Design review of a minibinder against a Parcubacteria ribosomal subunit interface protein

The target was a ribosomal subunit interface protein from the Parcubacteria group, possibly a single domain of it, with this sequence: MTIRINTQNITLAPDVQAYIEEKINKVTHILEPLGAYVRITKNTHHRKGNVLSMEVELHVPKKIIKATVQNFSDIHAGVDLVREKLRKQISKYKARTKSSGTKRLNQ

The site lay across several of its strands and the adjoining loops. The starting binder was a helical miniprotein of 83 residues: GPVTEESVEAYRQAHDTANRIARDDGLENDPEVKAVRRRIGRLARRLRRAYDRGASQAELERIRLLLVRAIKRAFKLAYEKTQ

Co-folded model of the target and the binder:
Amino acid sequence: MTIRINTQNITLAPDVQAYIEEKINKVTHILEPLGAYVRITKNTHHRKGNVLSMEVELHVPKKIIKATVQNFSDIHAGVDLVREKLRKQISKYKARTKSSGTKRLNQ
Amino acid sequence: GPVTEESVEAYRQAHDTANRIARDDGLENDPEVKAVRRRIGRLARRLRRAYDRGASQAELERIRLLLVRAIKRAFKLAYEKTQ
């Protein structure tokens, strides 16, 4: 699956970009997504402390699943938070799209 | 599963998303990105029209599969061109 990462007011080292891609893929691959768009924004209005936000738009065959996390200070924390939100939304999506009972969640 | 009203709306939204990603990435004028965005738009409108006409699920599914390929290409182009 392709994950496109767009950044605003922040630059990510290649190893950090790869980290994000790996961690998002691990939680989302079960849906066989068409692709994902990740937007990471640093709020620059504060003199001290950096305020980050992350939005993930996950494109699956029947829906766009969105997860947003705000007000975190480092990328690893943001990824952990957004993955938790994605896990919940994926579980809800799979429950809603089950037909009578016997489909496996992981193919 | 069958193509439903929800599915058709999701593909319309995918066209809007492709347009926004192109703007965010500064790729609005890239010829390949323009071509795939236009193809997604044409196919999404074709899917909407066929759905509203009551076209068979076989016809709707053929259009949907073309959309899936076009959307995957749009993500791949955005990735490759923003390295």

All structures and binding effects described here were predicted by computation, and none was measured.

The binder met the site with its first and third helices. Helix 1 ran from the region of target P61 and K63, past target H59, E57 and Y37, to target R39, N6 and R4. Helix 3 covered target L34 through Y37 and reached target T2 and R4. Each variant was made from the best design up to that point, called the template. Target residues are labelled as such below, and all others belong to the binder.

The first variant carried R20→H, in helix 1. Per the model, binding moved neither up nor down to any real degree relative to the template. The arginine had formed a salt bridge with target E57, and the histidine made a hydrogen bond to the same carboxylate. A polar link to that residue therefore appeared sufficient, even from a shorter side chain that is usually uncharged. The starting design remained the template.

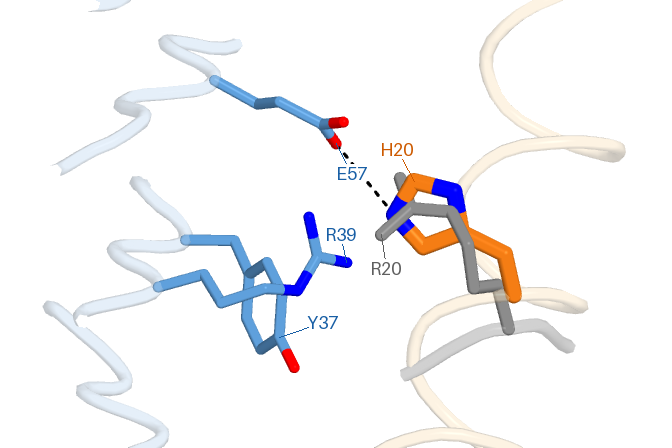
R20→H beside target Y37, R39 and E57, with the old side chain in gray, the new one in orange and target residues in blue. The close-ups each come from a single predicted structure, whose polar contacts are dashed; the discussion ignores those that don't recur across predictions.

The next variant, A10→E/Q13→Y/V68→L, changed two positions in helix 1 and one in helix 3. It seemed from the prediction that this set, when placed in the template, was highly unfavorable to binding. A10 had rested against target K63, Q13 had grazed target I64, and V68 had leaned on target L34. The mutated binder could not be placed reliably on the target, so there were no new contacts to read. Every substitution added bulk, which made crowding plausible, but no single one could be blamed. None was kept.

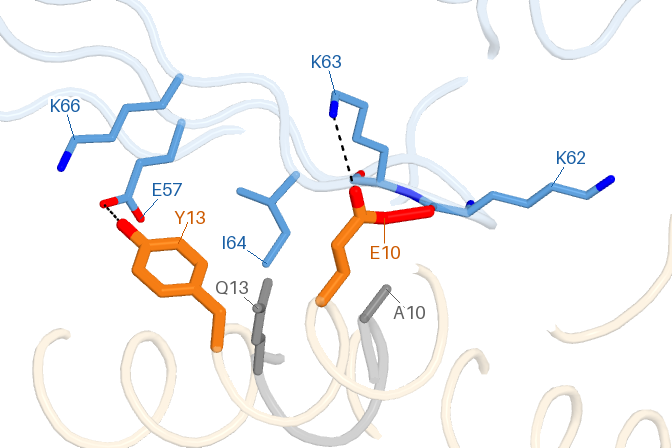
A10→E and Q13→Y with target E57, K62, K63, I64 and K66.

Position 68 in helix 3 was then changed alone, as V68→A. This variant was predicted to be a better binder of the target than the template. Alanine still touched target L34, as valine had, and the new contacts arose on helix 1: S7 settled against target K62, and Y11 against target L34 and P61. The smaller side chain probably let the binder sit closer while preserving a nonpolar contact, a reading also consistent with the poor showing of the leucine-containing variant. V68→A became part of the template.

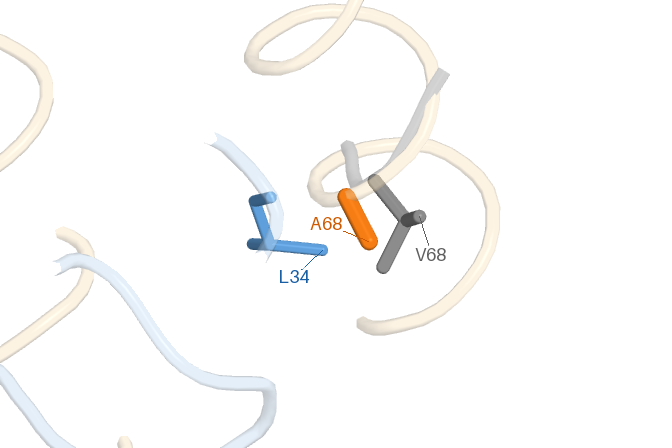
V68→A next to target L34.

With T17→Q, in helix 1, computed affinity probably sank below that of the new template. Glutamine did what threonine had done, hydrogen bonding to target E57 and lying against target E57 and H59, so the local contacts did not explain the decline. Farther off, Y11 lost touch with target L34, perhaps because the longer side chain nudged the helix. Threonine was retained.

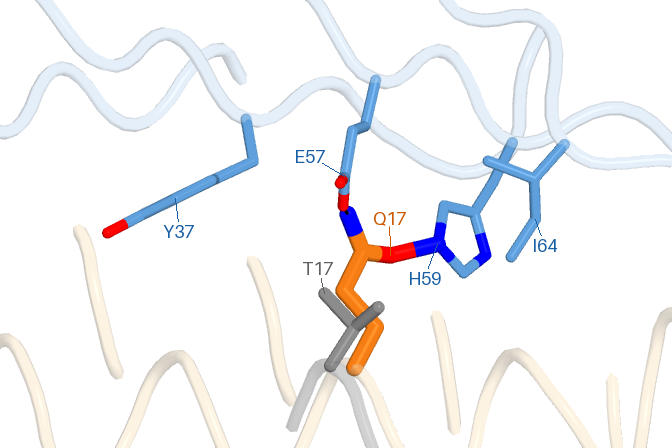
T17→Q among target Y37, E57, H59 and I64.

S7→Q/R20→S/A78→Y combined two mutations in helix 1 with one in helix 3. What happened to predicted binding was that it went down. The binder took up a different pose, in which neither Q7 nor Y78 held a lasting contact, whereas S7 had met target K62 and A78 had met target R4. R20 had paired with target E57, close to the like charge of target R39. S20 instead hydrogen bonded to target D74 and touched target H76. Either the added bulk or the lost salt bridge could have prompted the shift, and the template was left unchanged.

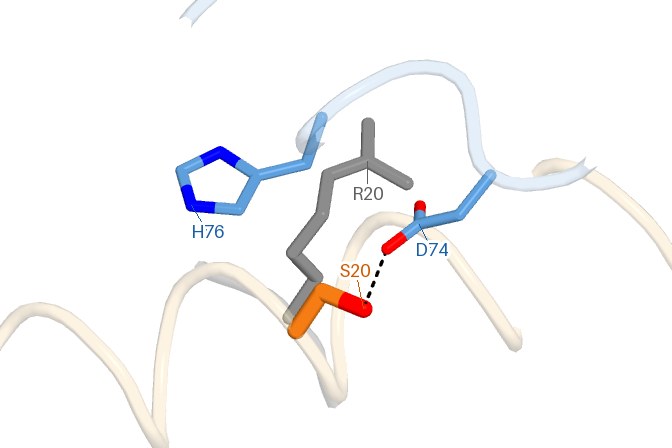
R20→S with target D74 and H76, the old binder overlaid on the new pose.

G1→Y altered the loop at the binder's N-terminus. In silico, it lowered affinity for the target. Glycine had used its backbone to hydrogen bond with target K62, whereas tyrosine lay against target K62 and T97 without that bond. The salt bridge from E61 to target K62 also disappeared, as did the hydrogen bond from R64 to the backbone of target P61. The ring apparently disturbed polar interactions worth more than the surface it covered, and it was not adopted.

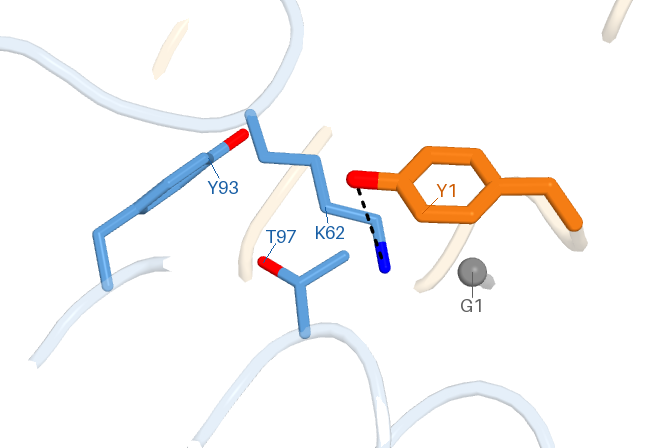
G1→Y near target K62, Y93 and T97.

Per the model, binding after S7→K, early in helix 1, moved sharply downward relative to the template. Lysine touched target K62, as serine had, but its neighbors suffered. G1 lost its backbone hydrogen bond to target K62, and both the E6 salt bridge and the A10 contact with target K63 were gone, although T17 newly reached target I64. A long, positive side chain was probably a poor match for adjacent target lysines in both size and charge. Serine stayed.

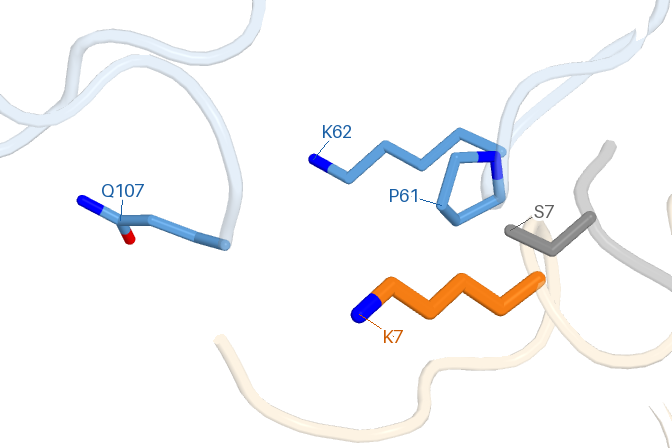
S7→K with target P61, K62 and Q107.

It seemed from the modelling that A10→L, placed one turn farther along helix 1, was unfavorable to binding. Alanine had contacted target K63, and leucine spread onto target K62 as well. However, E6 lost its salt bridge to target K63, S7 left target K62, and Y11 left target L34. The larger residue may have acted as a wedge, extending its own contact while lifting its neighbors away. The template kept alanine.

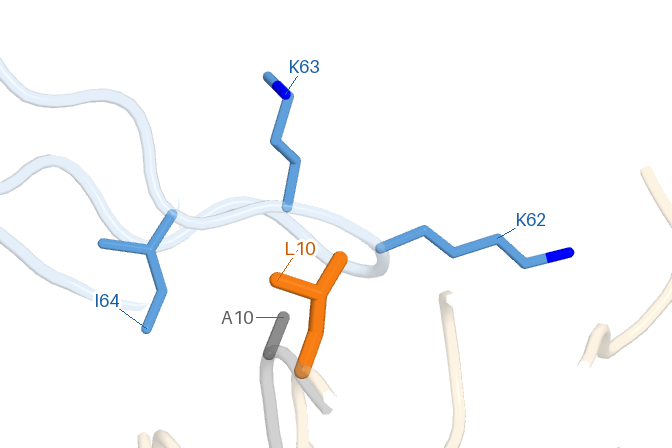
A10→L beside target K62, K63 and I64.

A10→Y/T17→Y/R20→G lay entirely in helix 1. This variant was predicted to be a far worse binder of the target than the template. Where alanine had touched only target K63, Y10 lay along target P61 through I64 and hydrogen bonded to target H59 and the backbone of target V60. Y17 stayed against target E57 and H59 and added target I64, but gave up the hydrogen bond to target E57. G20 made no lasting contact, so the salt bridge to that glutamate went too.

D24 gained a backbone hydrogen bond to target N6, while E6, S7 and Y11 lost the same contacts as with A10→L. The extensive aromatic contacts evidently did not repay these losses, and glycine may also have loosened the helix, though the three effects could not be separated. The set was dropped.

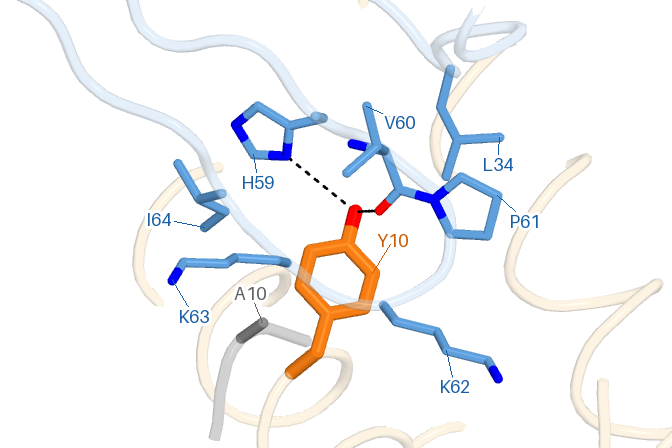
A10→Y with target L34, H59, V60, P61, K62, K63 and I64.

F75→M changed a residue in helix 3. In silico, it greatly lowered affinity for the target. The phenylalanine had covered a patch formed by target T2, G35, A36, Y37 and H59, and with methionine no dependable binding arrangement emerged. Glycine and alanine leave a shallow surface on a strand, which a broad, rigid ring can cover well. A flexible chain probably could not fill that space in the same way, despite being hydrophobic. F75 was retained.

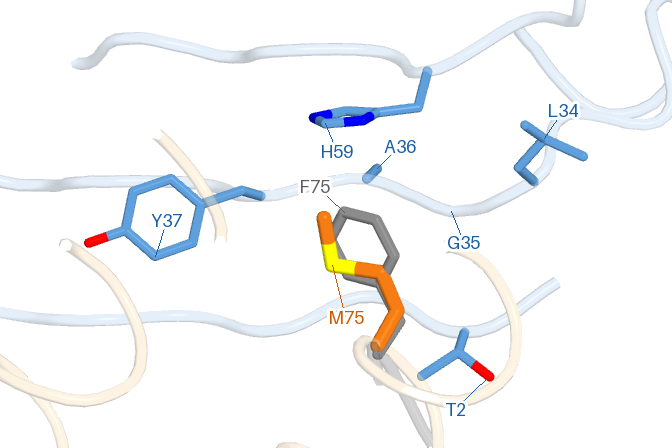
F75→M with target T2, L34, G35, A36, Y37 and H59.

With T82→A, in the C-terminal loop, computed affinity probably stayed level with the template. Threonine had both touched and hydrogen bonded to target R4, and alanine kept only the touch. That hydrogen bond appeared to be worth little, as is common near a mobile chain end where water competes for it. The template did not change.

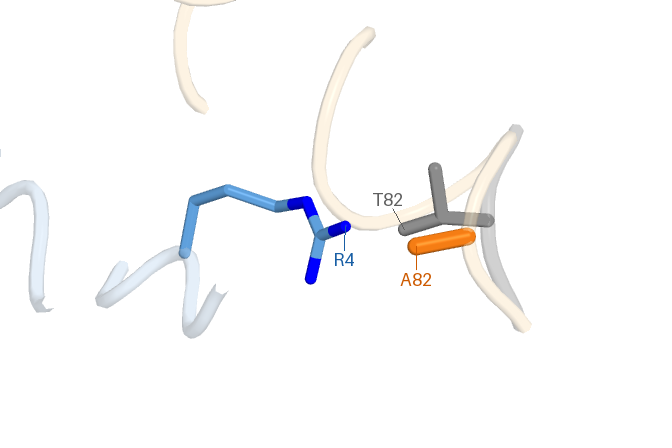
T82→A next to target R4.

D25→L altered another partner of target R4, this time in helix 1. What happened to modelled binding was that it fell steeply. Leucine lay against target R4 and N6 but could not reproduce the aspartate's salt bridge to the arginine. At the other end of the interface, G1 and S7 lost their contacts with target K62, and Y11 parted from target L34. The charge pair may thus have helped hold the whole helix in register. Aspartate was kept.

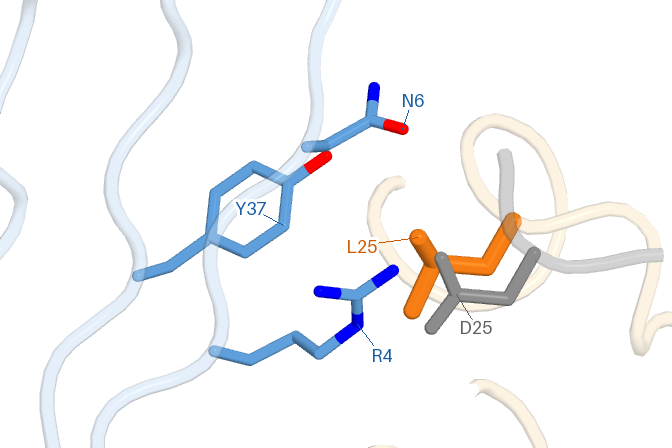
D25→L among target R4, N6 and Y37.

Per the model, binding after R20→Q, in helix 1, moved downward relative to the template. Glutamine only brushed target R39 and made no link to target E57. It removed the positive charge that arginine had held near target R39, but that relief apparently did not cover the loss of the salt bridge. Together with the histidine result, this suggested that reaching target E57 was what mattered at this position. R20 remained.

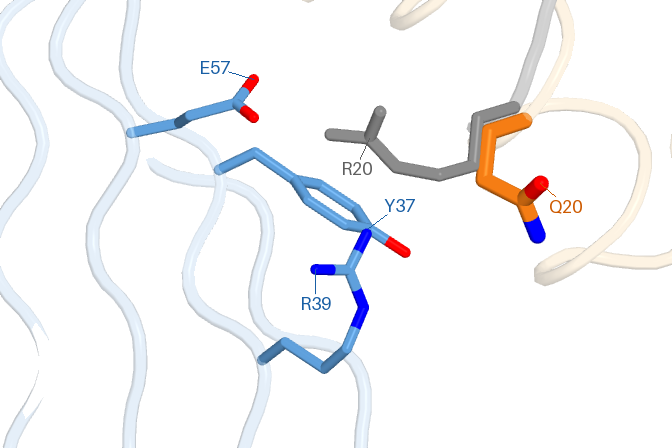
R20→Q with target Y37, R39 and E57.

E6→Q/R64→E/T82→G changed helix 1, helix 3 and the C-terminal loop. It seemed from the prediction that this combination, when placed in the template, was favorable to binding. R64 had hydrogen bonded to the backbone of target P61 but had also pressed a positive charge against target K62. E64 formed a salt bridge with that lysine instead. Q6 surrendered the glutamate's salt bridges to target K63 and R96 and merely skimmed target K62, while G82 lost the threonine's hydrogen bond and scarcely reached target R4.

Y11 also moved, leaving target L34 and P61 to lie against target K62 and hydrogen bond to its backbone. Turning repulsion into attraction at position 64 was a plausible source of the gain, though this variant did not isolate it. All three mutations entered the template.

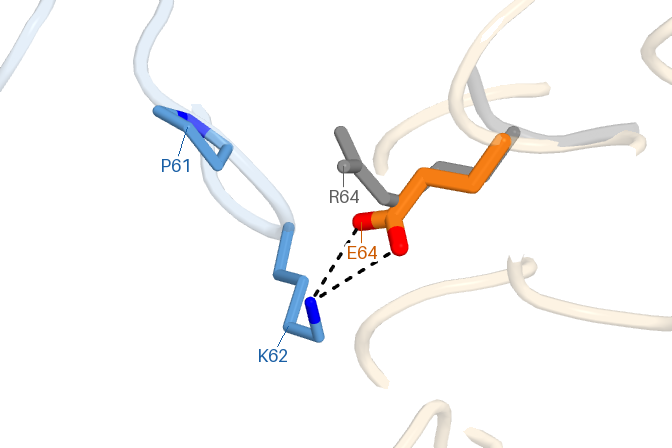
R64→E beside target P61 and K62.

E64→Q then removed the charge at that helix 3 position with little change in size. This variant was predicted to be a much worse binder of the target than the new template. Glutamine still lay against target K62, but a hydrogen bond replaced the salt bridge. Elsewhere, D24 came into contact with target N6 and D25 lost its hydrogen bond to it. The result suggested that, in this template, negative charge near target K62 mattered considerably. E64 was kept.

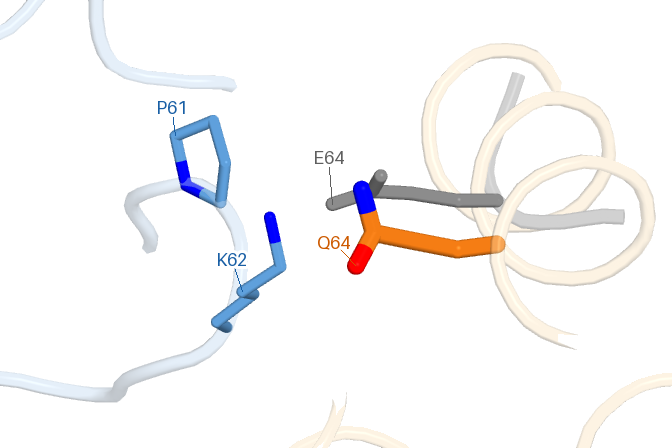
E64→Q beside target P61 and K62.

G1→D/E64→S/G82→T altered both terminal loops and helix 3. In silico, it left affinity for the target about where it was. S64 made only glancing contact with target K62, so the salt bridge was lost. D1 preserved the backbone hydrogen bond to that lysine, and T82 restored the hydrogen bond to target R4. V3 newly touched target K62, Q13 hydrogen bonded to target K66, and T17 met target Y37, while D24 lost its salt bridge to target R39 and D25 its hydrogen bond to target N6. The new aspartate may have replaced the negative charge near target K62, although it formed no salt bridge, or the added contacts may have compensated. The template stood.

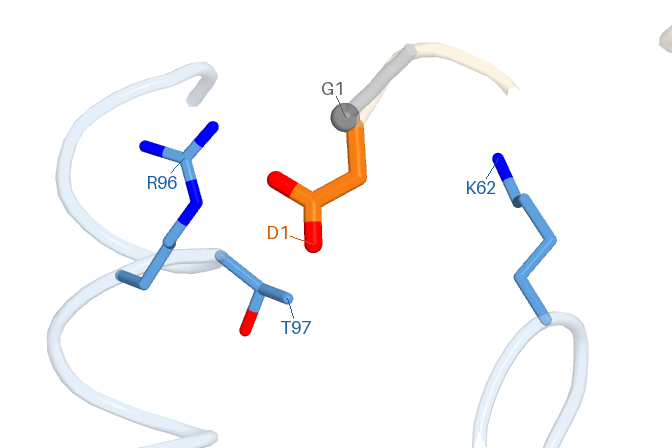
G1→D with target K62, R96 and T97, the old binder overlaid on the new pose.

The best design overall carried E6→Q/R64→E/V68→A/T82→G. It had a confidently modelled interface and was predicted to bind far better than the starting design. Its sequence was: GPVTEQSVEAYRQAHDTANRIARDDGLENDPEVKAVRRRIGRLARRLRRAYDRGASQAELERIELLLARAIKRAFKLAYEKGQ

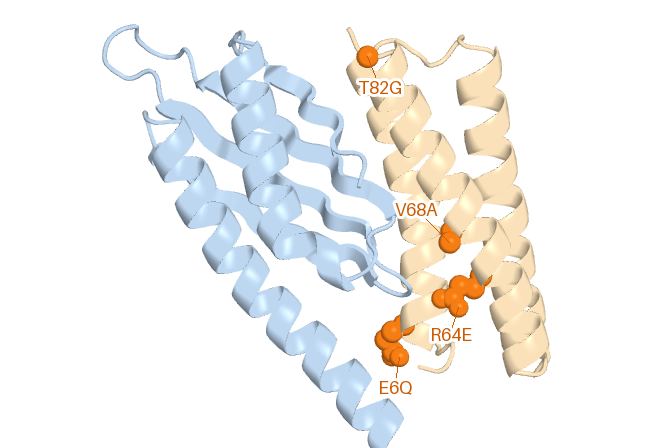
The whole final complex, with the target in pale blue, the binder in pale orange and side chains that differ from the start as orange spheres.

On helix 3, the predictions favored an aromatic ring at position 75 over target G35 through Y37, and a small alanine at 68 joining I71 and K72 around target L34. They favored acidic partners for the target's basic residues, with D25 at target R4 and a negative charge such as E64 near target K62. D24 likewise paired with target R39, but was never varied. Target E57 was best served by a compact threonine at 17 and a hydrogen bond donor at 20 able to reach it, either arginine or histidine.

Beside target K62 and K63, the predictions preferred small residues at positions 1, 7 and 10, whereas position 82 was tolerant. They disfavored bulk or positive charge facing those lysines, a hydrophobic replacement for D25, and loss of the ring at position 75.